# Fitting a helical minibinder to a PIN-family toxin

A lysine juts from one of the target's helices, offering a binder both a charged tip and a greasy stem. Around it lie a nonpolar patch and a loop with exposed backbone. The target is a putative PIN-family toxin from a toxin-antitoxin system in candidate-phyla bacteria, and the binder has 70 residues.

Target sequence: MLKIVIDTNVFVSATITEKGKPAQILKAWREKKLEVIISPEILKEIGQVVFRHKIKKISFWTEKERYQFIEDLARICILTSGSLQLKQAVKHTQDHKFLIAAIEGKADYVVTGDRHLRDLGAYKGIKIVSANEFLQILETKRRTR

Starting binder: MEPFFALLKRSSKEVSTDEEKVHLVFTNFATLKKLVKQTGADAEEMKKRFTEIVKENLGEKPEYAEIIAQ

Modelled complex:
Amino acid sequence: MLKIVIDTNVFVSATITEKGKPAQILKAWREKKLEVIISPEILKEIGQVVFRHKIKKISFWTEKERYQFIEDLARICILTSGSLQLKQAVKHTQDHKFLIAAIEGKADYVVTGDRHLRDLGAYKGIKIVSANEFLQILETKRRTR
Amino acid sequence: MEPFFALLKRSSKEVSTDEEKVHLVFTNFATLKKLVKQTGADAEEMKKRFTEIVKENLGEKPEYAEIIAQ
């Protein structure tokens, strides 16, 4: 089963557009077709963003669904410590948490729209892809099985 | 567990509104529950420590107690 780290903004996008590519990734996760890796710092960031006032105004999720989502992430996801130290892998050190979680959890992919991470292409054998690219990978694996 | 509590303390300084504080407590308590299950740490001791850090850094509110009681 594929293990992935998901960029916080992909989670936010899933709360806004029900049929968008981010929402399809979360659906696959809920259907147990993939595993998601997080860390305490990633989960904190997701909570900050999901509850942000401007997201609340444009999201189709209810307040109850937002709280439930956070609880589901904590309960279901693979939680890594986030303690690994990285030396300047990317210019924006704020993005290191996704690479740290991916290494610690032995992820197959990091799914992100961030160009700085995407420009790496891969890091320590972990492929870095967009949400659209990841869904194409899932569809290809389903067809060739 | 020490990196988690350090992150909680640091994060508490980054929030200013009552709503942001409640969401921080909720999210971090969910994380704490998962960490306790994974590490086998004493659940009551960790809840006590979490409560103390919240009180010292965010204050006292019924909403925090409600979250921690769940």
């Amino acid at each position: 089963m594929l293990k992935i780290v998901i960029d916080t903004n992909v989670f936010v996008s899933a709360t806004i557009t029900e049929k968008g590519k981010p929402a399809q990734i979360l659906k696959a996760w809920r259907e147990k077709k993939l595993e998601v890796i997080i860390s305490p710092e990633i989960l904190k960031e997701i909570g900050q963003v999901v509850f942000r006032h401007k997201i609340k105004k444009i999201s189709f999720w209810t307040e109850k669904e937002r709280y439930q989502f956070i609880e589901d992430l904590a309960r279901i996801c693979i939680l890594t410590s986030g303690s690994l130290q990285l030396k300047q892998a990317v210019k924006h050190t704020q993005d290191h948490k996704f690479l740290i979680a991916a290494i610690e959890g032995k992820a197959d992919y990091v799914v992100t729209g961030d160009r700085h991470l995407r420009d790496l292409g891969a890091y320590k054998g972990i492929k870095i892809v967009s949400a659209n690219e990841f869904l194409q990978i899932l569809e290809t694996k389903r067809r060739t099985r | 567990m020490e990196p988690f509590f350090a992150l909680l303390k640091r994060s508490s300084k980054e929030v200013s509104t009552d709503e942001e504080k409640v969401h921080l407590v909720f999210t971090n308590f969910a994380t704490l529950k998962k960490l306790v299950k994974q590490t086998g740490a004493d659940a009551e001791e960790m809840k006590k420590r979490f409560t103390e850090i919240v009180k010292e850094n965010l204050g006292e509110k019924p909403e925090y107690a409600e979250i921690i009681a769940q």

All structures and binding changes here were computed by a model that scores predicted interfaces, not measured. Each variant was built on the incumbent, the best design so far, and compared with it.

## The central patch and its rim

The first swap, Thr27Glu, replaced a threonine in the binder's second helix that rested against the target's Leu43 and Ile70. Computed binding fell sharply, and the model could not place the variant reliably. A carboxylate probably paid too much to shed its water between hydrocarbon side chains.

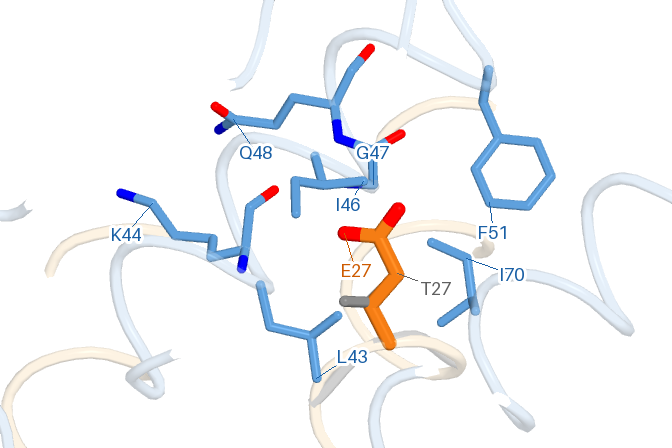
Thr27Glu laid onto the earlier pose near the target's Leu43 and Ile70, with the old side chain gray, the new one orange and target residues blue. In every panel, a dashed line is a polar contact in that particular model; the text follows the consensus of the predictions, so the two can differ.

His23Trp + Thr31Tyr + Gln38Leu spanned the same helix. His23 lay against the target's Phe51 and Tyr67, hydrogen-bonding to the latter, Thr31 met its Pro40, and Gln38 bonded to its Leu79 backbone. The variant was far inferior by the score and had no dependable pose. Crowding or lost hydrogen bonds could have been responsible.

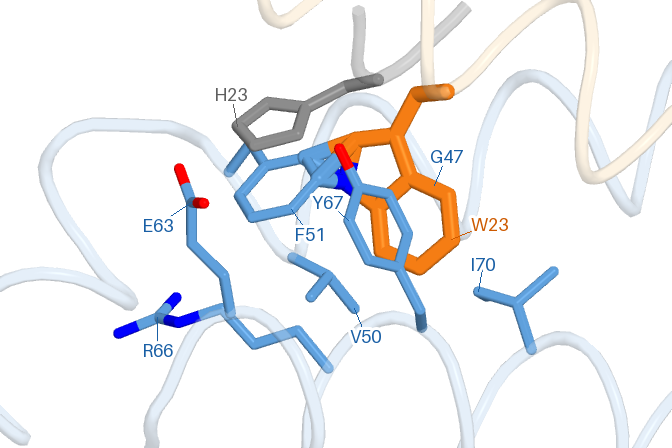
His23Trp beside the target's Phe51 and Tyr67.

Phe4Val + Ala30Trp changed residues that only grazed the target's Pro40 and Ala74, respectively. This pair was predicted to bind much more weakly, in an uncertain position. Tryptophan may have been too large, or Phe4 may have supported the binder's fold.

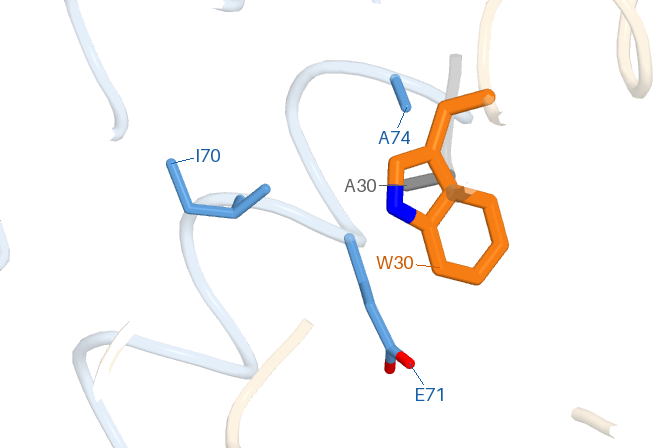
Ala30Trp laid onto the earlier pose near the target's Ile70, Glu71 and Ala74.

Ser11Trp + His23Phe + Thr31Val revisited positions 23 and 31 and replaced a first-helix serine hydrogen-bonded to the target's Lys44, that jutting lysine. Computed binding went down. No trustworthy pose emerged, but the added grease apparently did not repay the lost polar contacts.

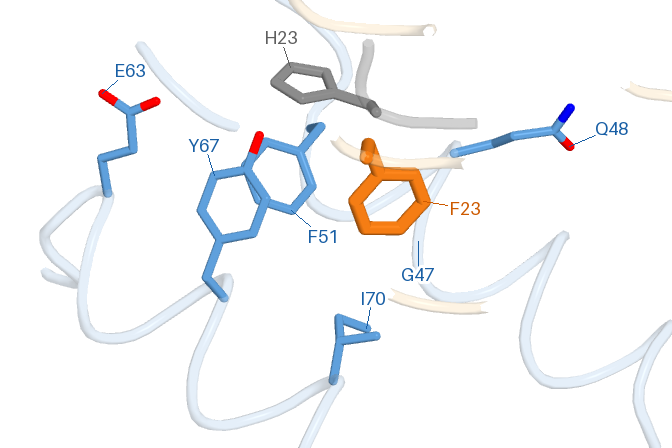
His23Phe near the target's Phe51 and Tyr67.

Ser11Ala + Gln38Leu replaced the hydrogen-bond partners of the target's Lys44 and Leu79 backbone. The score rated it far inferior, and its placement was unresolved. Neither new side chain can hydrogen-bond, which suggests that at least one of those bonds mattered.

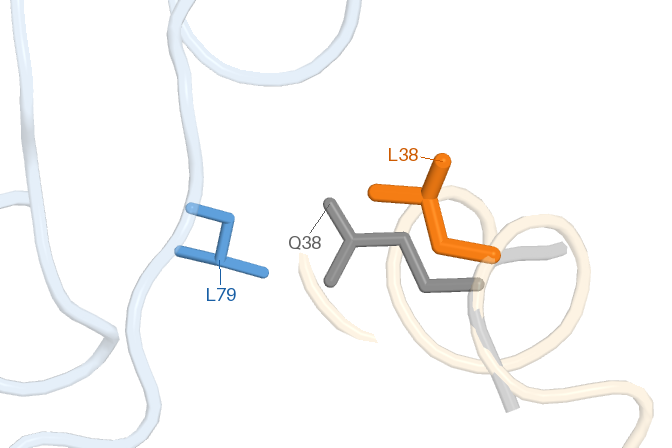
Gln38Leu laid onto the earlier pose beside the target's Leu79.

## The target's two helices

In Glu14Arg + Leu24Val + Phe26Leu, the glutamate had formed a salt bridge with the target's Lys44, the leucine had brushed that lysine, and the phenylalanine had covered the target's Tyr67, Ile70 and Glu71. Computed binding dropped steeply, leaving no credible pose. Charge repulsion and reduced packing were both plausible causes.

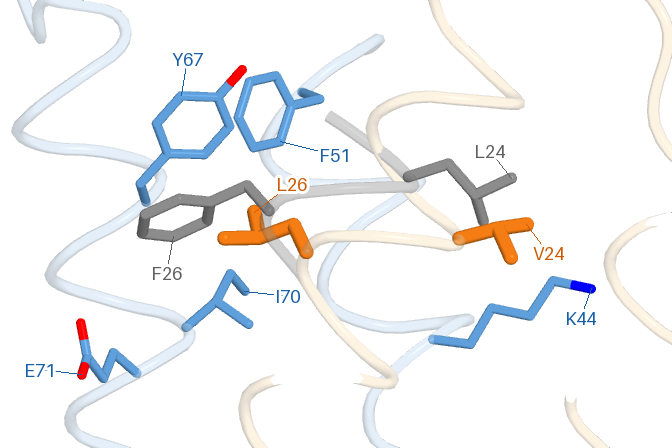
Phe26Leu and Leu24Val among the target's Lys44, Tyr67, Ile70 and Glu71.

Leu24Phe + Ala30Val altered residues in only glancing contact with the target's Lys44 and Ala74. The variant was predicted to bind much more tightly and became the incumbent. Phe24 settled against the target's Lys44 and Val30 against its Glu71. The binder's Ser11 also leaned on that lysine, while Glu14 and Lys34 gained hydrogen bonds to the target's Gln48 and Ala74 backbone, respectively. Modest enlargement likely filled gaps, though neither swap was tested alone.

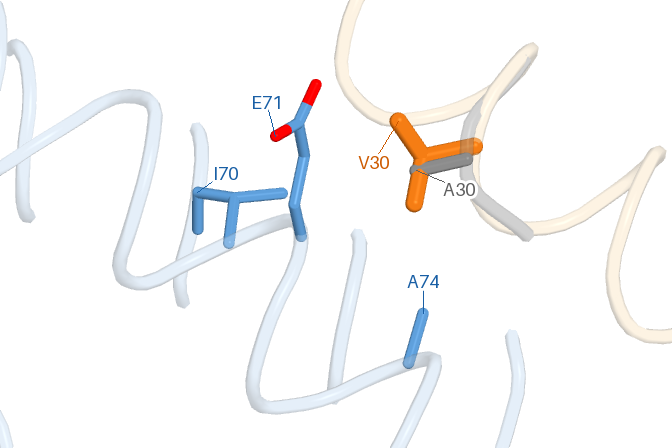
Ala30Val beside the target's Ile70, Glu71 and Ala74.

## The ends of the binder's second helix

His23Pro + Lys34Arg + Glu60Asp came next. His23, still against the target's Phe51 and Tyr67, now hydrogen-bonded to its Glu63 and Tyr67. Lys34 touched the target's Ala74 and Leu79 and bonded to the backbone of Ala74 and Arg75, while Glu60, in a binder loop, had no lasting contact. Computed binding went up, and all three swaps were kept.

Pro23 retained the aromatic contacts without hydrogen bonds, and Arg34 additionally reached the target's Cys77 backbone. Asp60 stayed clear. Val30 gained contact with the target's Ala74, Glu14 lost its bonds to Lys44 and Gln48, and Glu19 no longer sat near the like-charged target Glu63. Arginine's broad hydrogen-bonding head may have helped, but the credit cannot be divided.

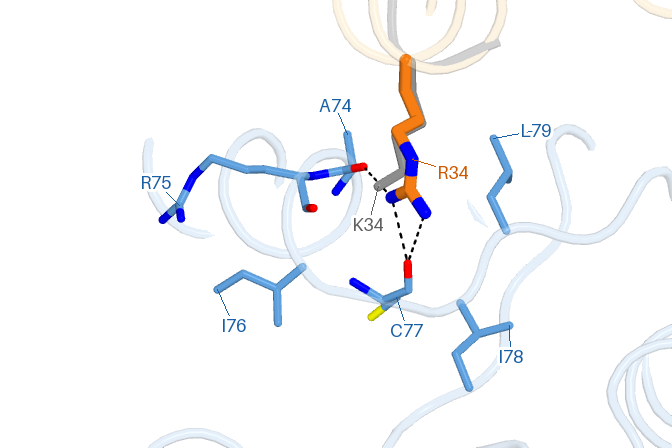
Lys34Arg along the target's Ala74, Arg75, Cys77 and Leu79.

Glu20Ile + Thr27Asn + Arg34Gln changed a residue skimming the target's Arg52, the threonine on its central patch and the backbone-binding arginine. Much weaker binding was predicted, with no settled pose. Asparagine lacks threonine's methyl group and glutamine lacks arginine's reach, so either could have hurt.

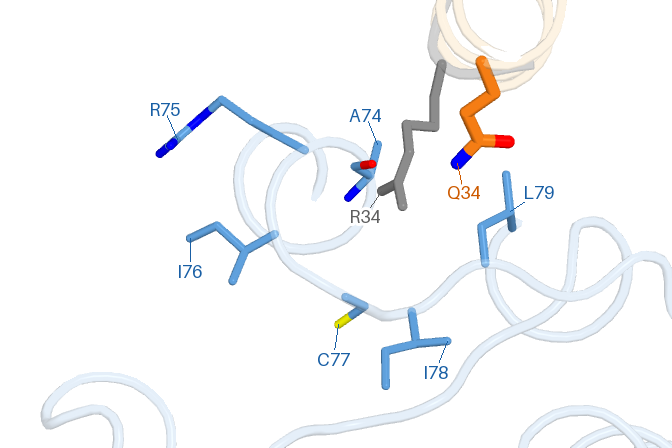
Arg34Gln laid onto the earlier pose near the target's Ala74, Arg75 and Cys77.

Leu7Glu + Glu20Lys + Pro23Glu replaced the leucine nestled against the target's Pro40, Glu41 and Lys44, the glutamate near its Arg52, and the proline on its aromatic pair. The result was far inferior by the score and could not be positioned with confidence. The swaps probably put charges on nonpolar surface or beside like charges.

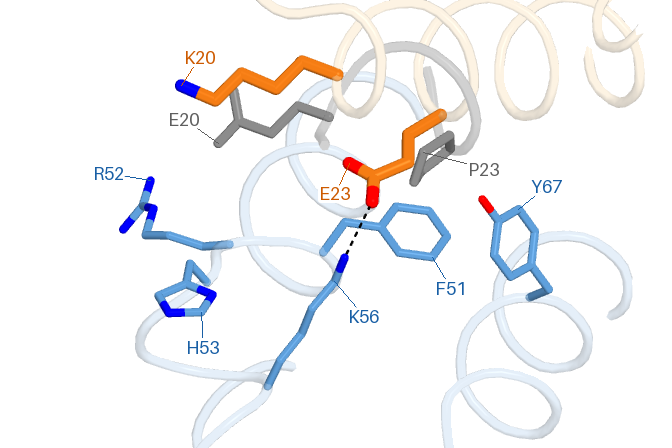
Pro23Glu and Glu20Lys near the target's Phe51, Arg52 and Tyr67.

Glu19Asp + Pro23Ile + Leu35Ala involved a salt bridge to the target's Lys56, the proline on its Phe51 and Tyr67, and a leucine against its Leu79. Computed binding plunged, and the pose was unreliable. Aspartate may have fallen short, isoleucine may have fitted poorly, or alanine may have left a gap.

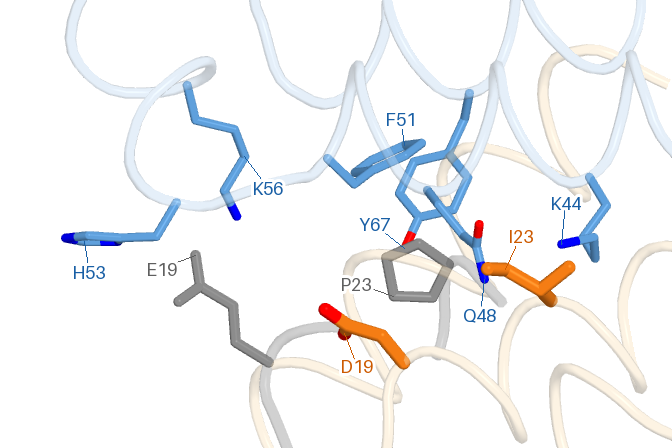
Pro23Ile and Glu19Asp laid onto the earlier pose near the target's Phe51, Lys56 and Tyr67.

Glu19Phe changed only the partner of the target's Lys56. It was predicted to bind far more weakly, without a convincing pose. A ring cannot form that salt bridge, so the position seemed to need an acid of sufficient reach.

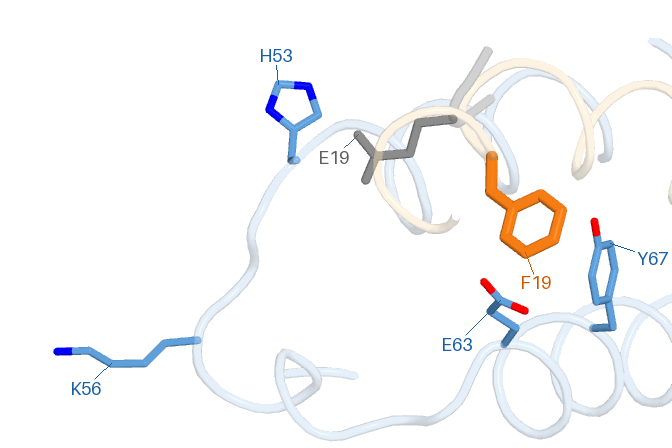
Glu19Phe near the target's His53, Lys56 and Tyr67.

Arg34Leu singled out the residue bonded to the target's Ala74, Arg75 and Cys77 backbone. Computed binding went down a long way. Leu34 touched the target's Ala74 and Leu79 but made none of those bonds, and Val30 lost its contact with Ala74. Packing alone apparently could not replace a long hydrogen-bond donor.

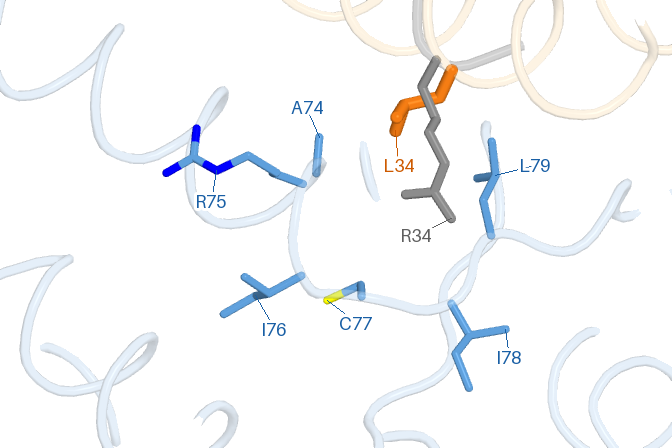
Arg34Leu beside the target's Ala74, Cys77 and Leu79.

Glu19Tyr + Arg34Trp put aromatics in place of both the salt-bridging glutamate and the backbone-binding arginine. By the score it was greatly inferior. Its pose was doubtful, but the outcome fitted the single swaps in suggesting that both sites favored their charged occupants.

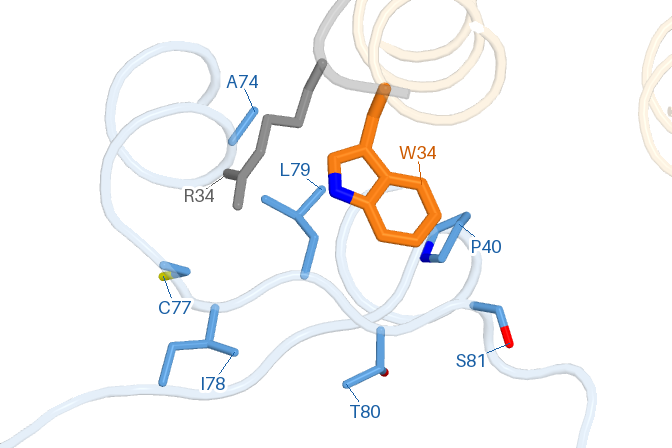
Arg34Trp near the target's Ala74, Cys77 and Leu79.

## Around the target's Lys44 and Leu79

Asn28Met changed a second-helix residue with no consistent target contact. The variant was predicted to bind more tightly and took over as incumbent. Met28 lay against the target's Lys44, and Ser11 regained its hydrogen bond to that lysine. Flexible, nonpolar methionine likely covered the stem while leaving the tip available.

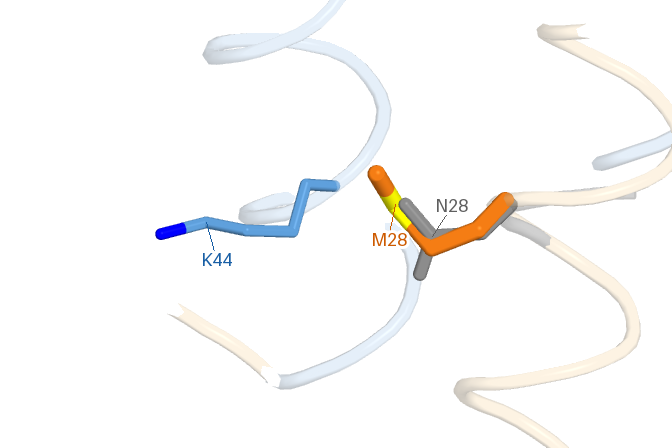
Asn28Met beside the target's Lys44.

Val30Thr + Leu35Val altered residues resting on the target's Ala74 and Leu79. Computed binding was essentially unchanged, so the incumbent stayed. Thr30 met the target's Ile70, and Val35 only brushed its Pro40 and Leu79. Glu14 recovered its bonds to the target's Lys44 and Gln48, and Gln38 leaned on Leu79, but Ser11 lost its bond to Lys44 and Arg34 its bond to Arg75. The gains and losses perhaps cancelled.

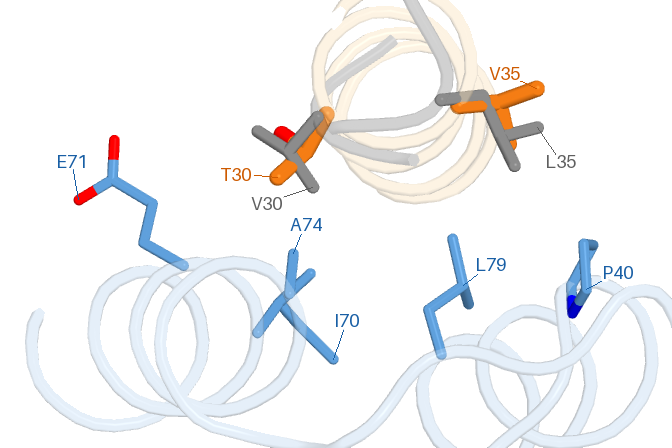
Val30Thr and Leu35Val among the target's Pro40, Ile70, Ala74 and Leu79.

Leu7Phe + Phe26Glu replaced the leucine against the target's Pro40, Glu41 and Lys44 and the ring across its Tyr67, Ile70 and Glu71. Computed binding fell heavily, with no secure placement. An acid beside the target's Glu71 was a likely liability, though Phe7 may also have crowded its site.

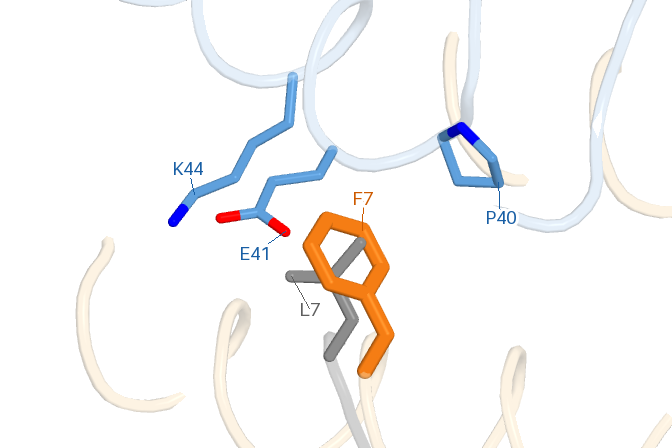
Leu7Phe near the target's Pro40, Glu41 and Lys44.

## What this target wants

The best design carried His23Pro + Leu24Phe + Asn28Met + Ala30Val + Lys34Arg + Glu60Asp. It was predicted to bind much more tightly than the start, with a confidently modelled interface.

Final binder: MEPFFALLKRSSKEVSTDEEKVPFVFTMFVTLKRLVKQTGADAEEMKKRFTEIVKENLGDKPEYAEIIAQ

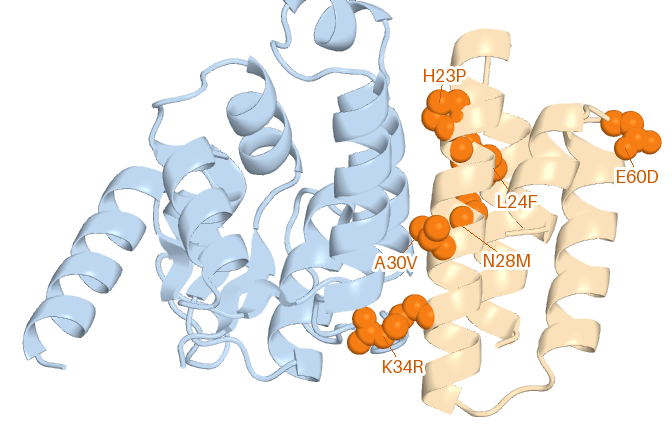
The final complex, with the target pale blue, the binder pale orange and side chains differing from the start as orange spheres.

The predictions favor surrounding the target's Lys44 with nonpolar side chains at binder positions 7, 24 and 28, plus a hydrogen-bond partner such as Ser11. Along the second helix they favor compact, uncharged residues at 23, 27, 30 and 31, with Phe26 covering the target's Tyr67 and Ile70 and Leu35 meeting its Leu79. Many of these preferences rest on combined swaps and remain tentative.

At the ends, they favor Glu19 for the target's Lys56, Arg34 for its backbone from Ala74 to Cys77 and, less certainly, Gln38 for its Leu79 backbone. The clearest things to avoid are an acid at position 27 and nonpolar replacements at 19 or 34, each of which greatly weakened predicted binding on its own.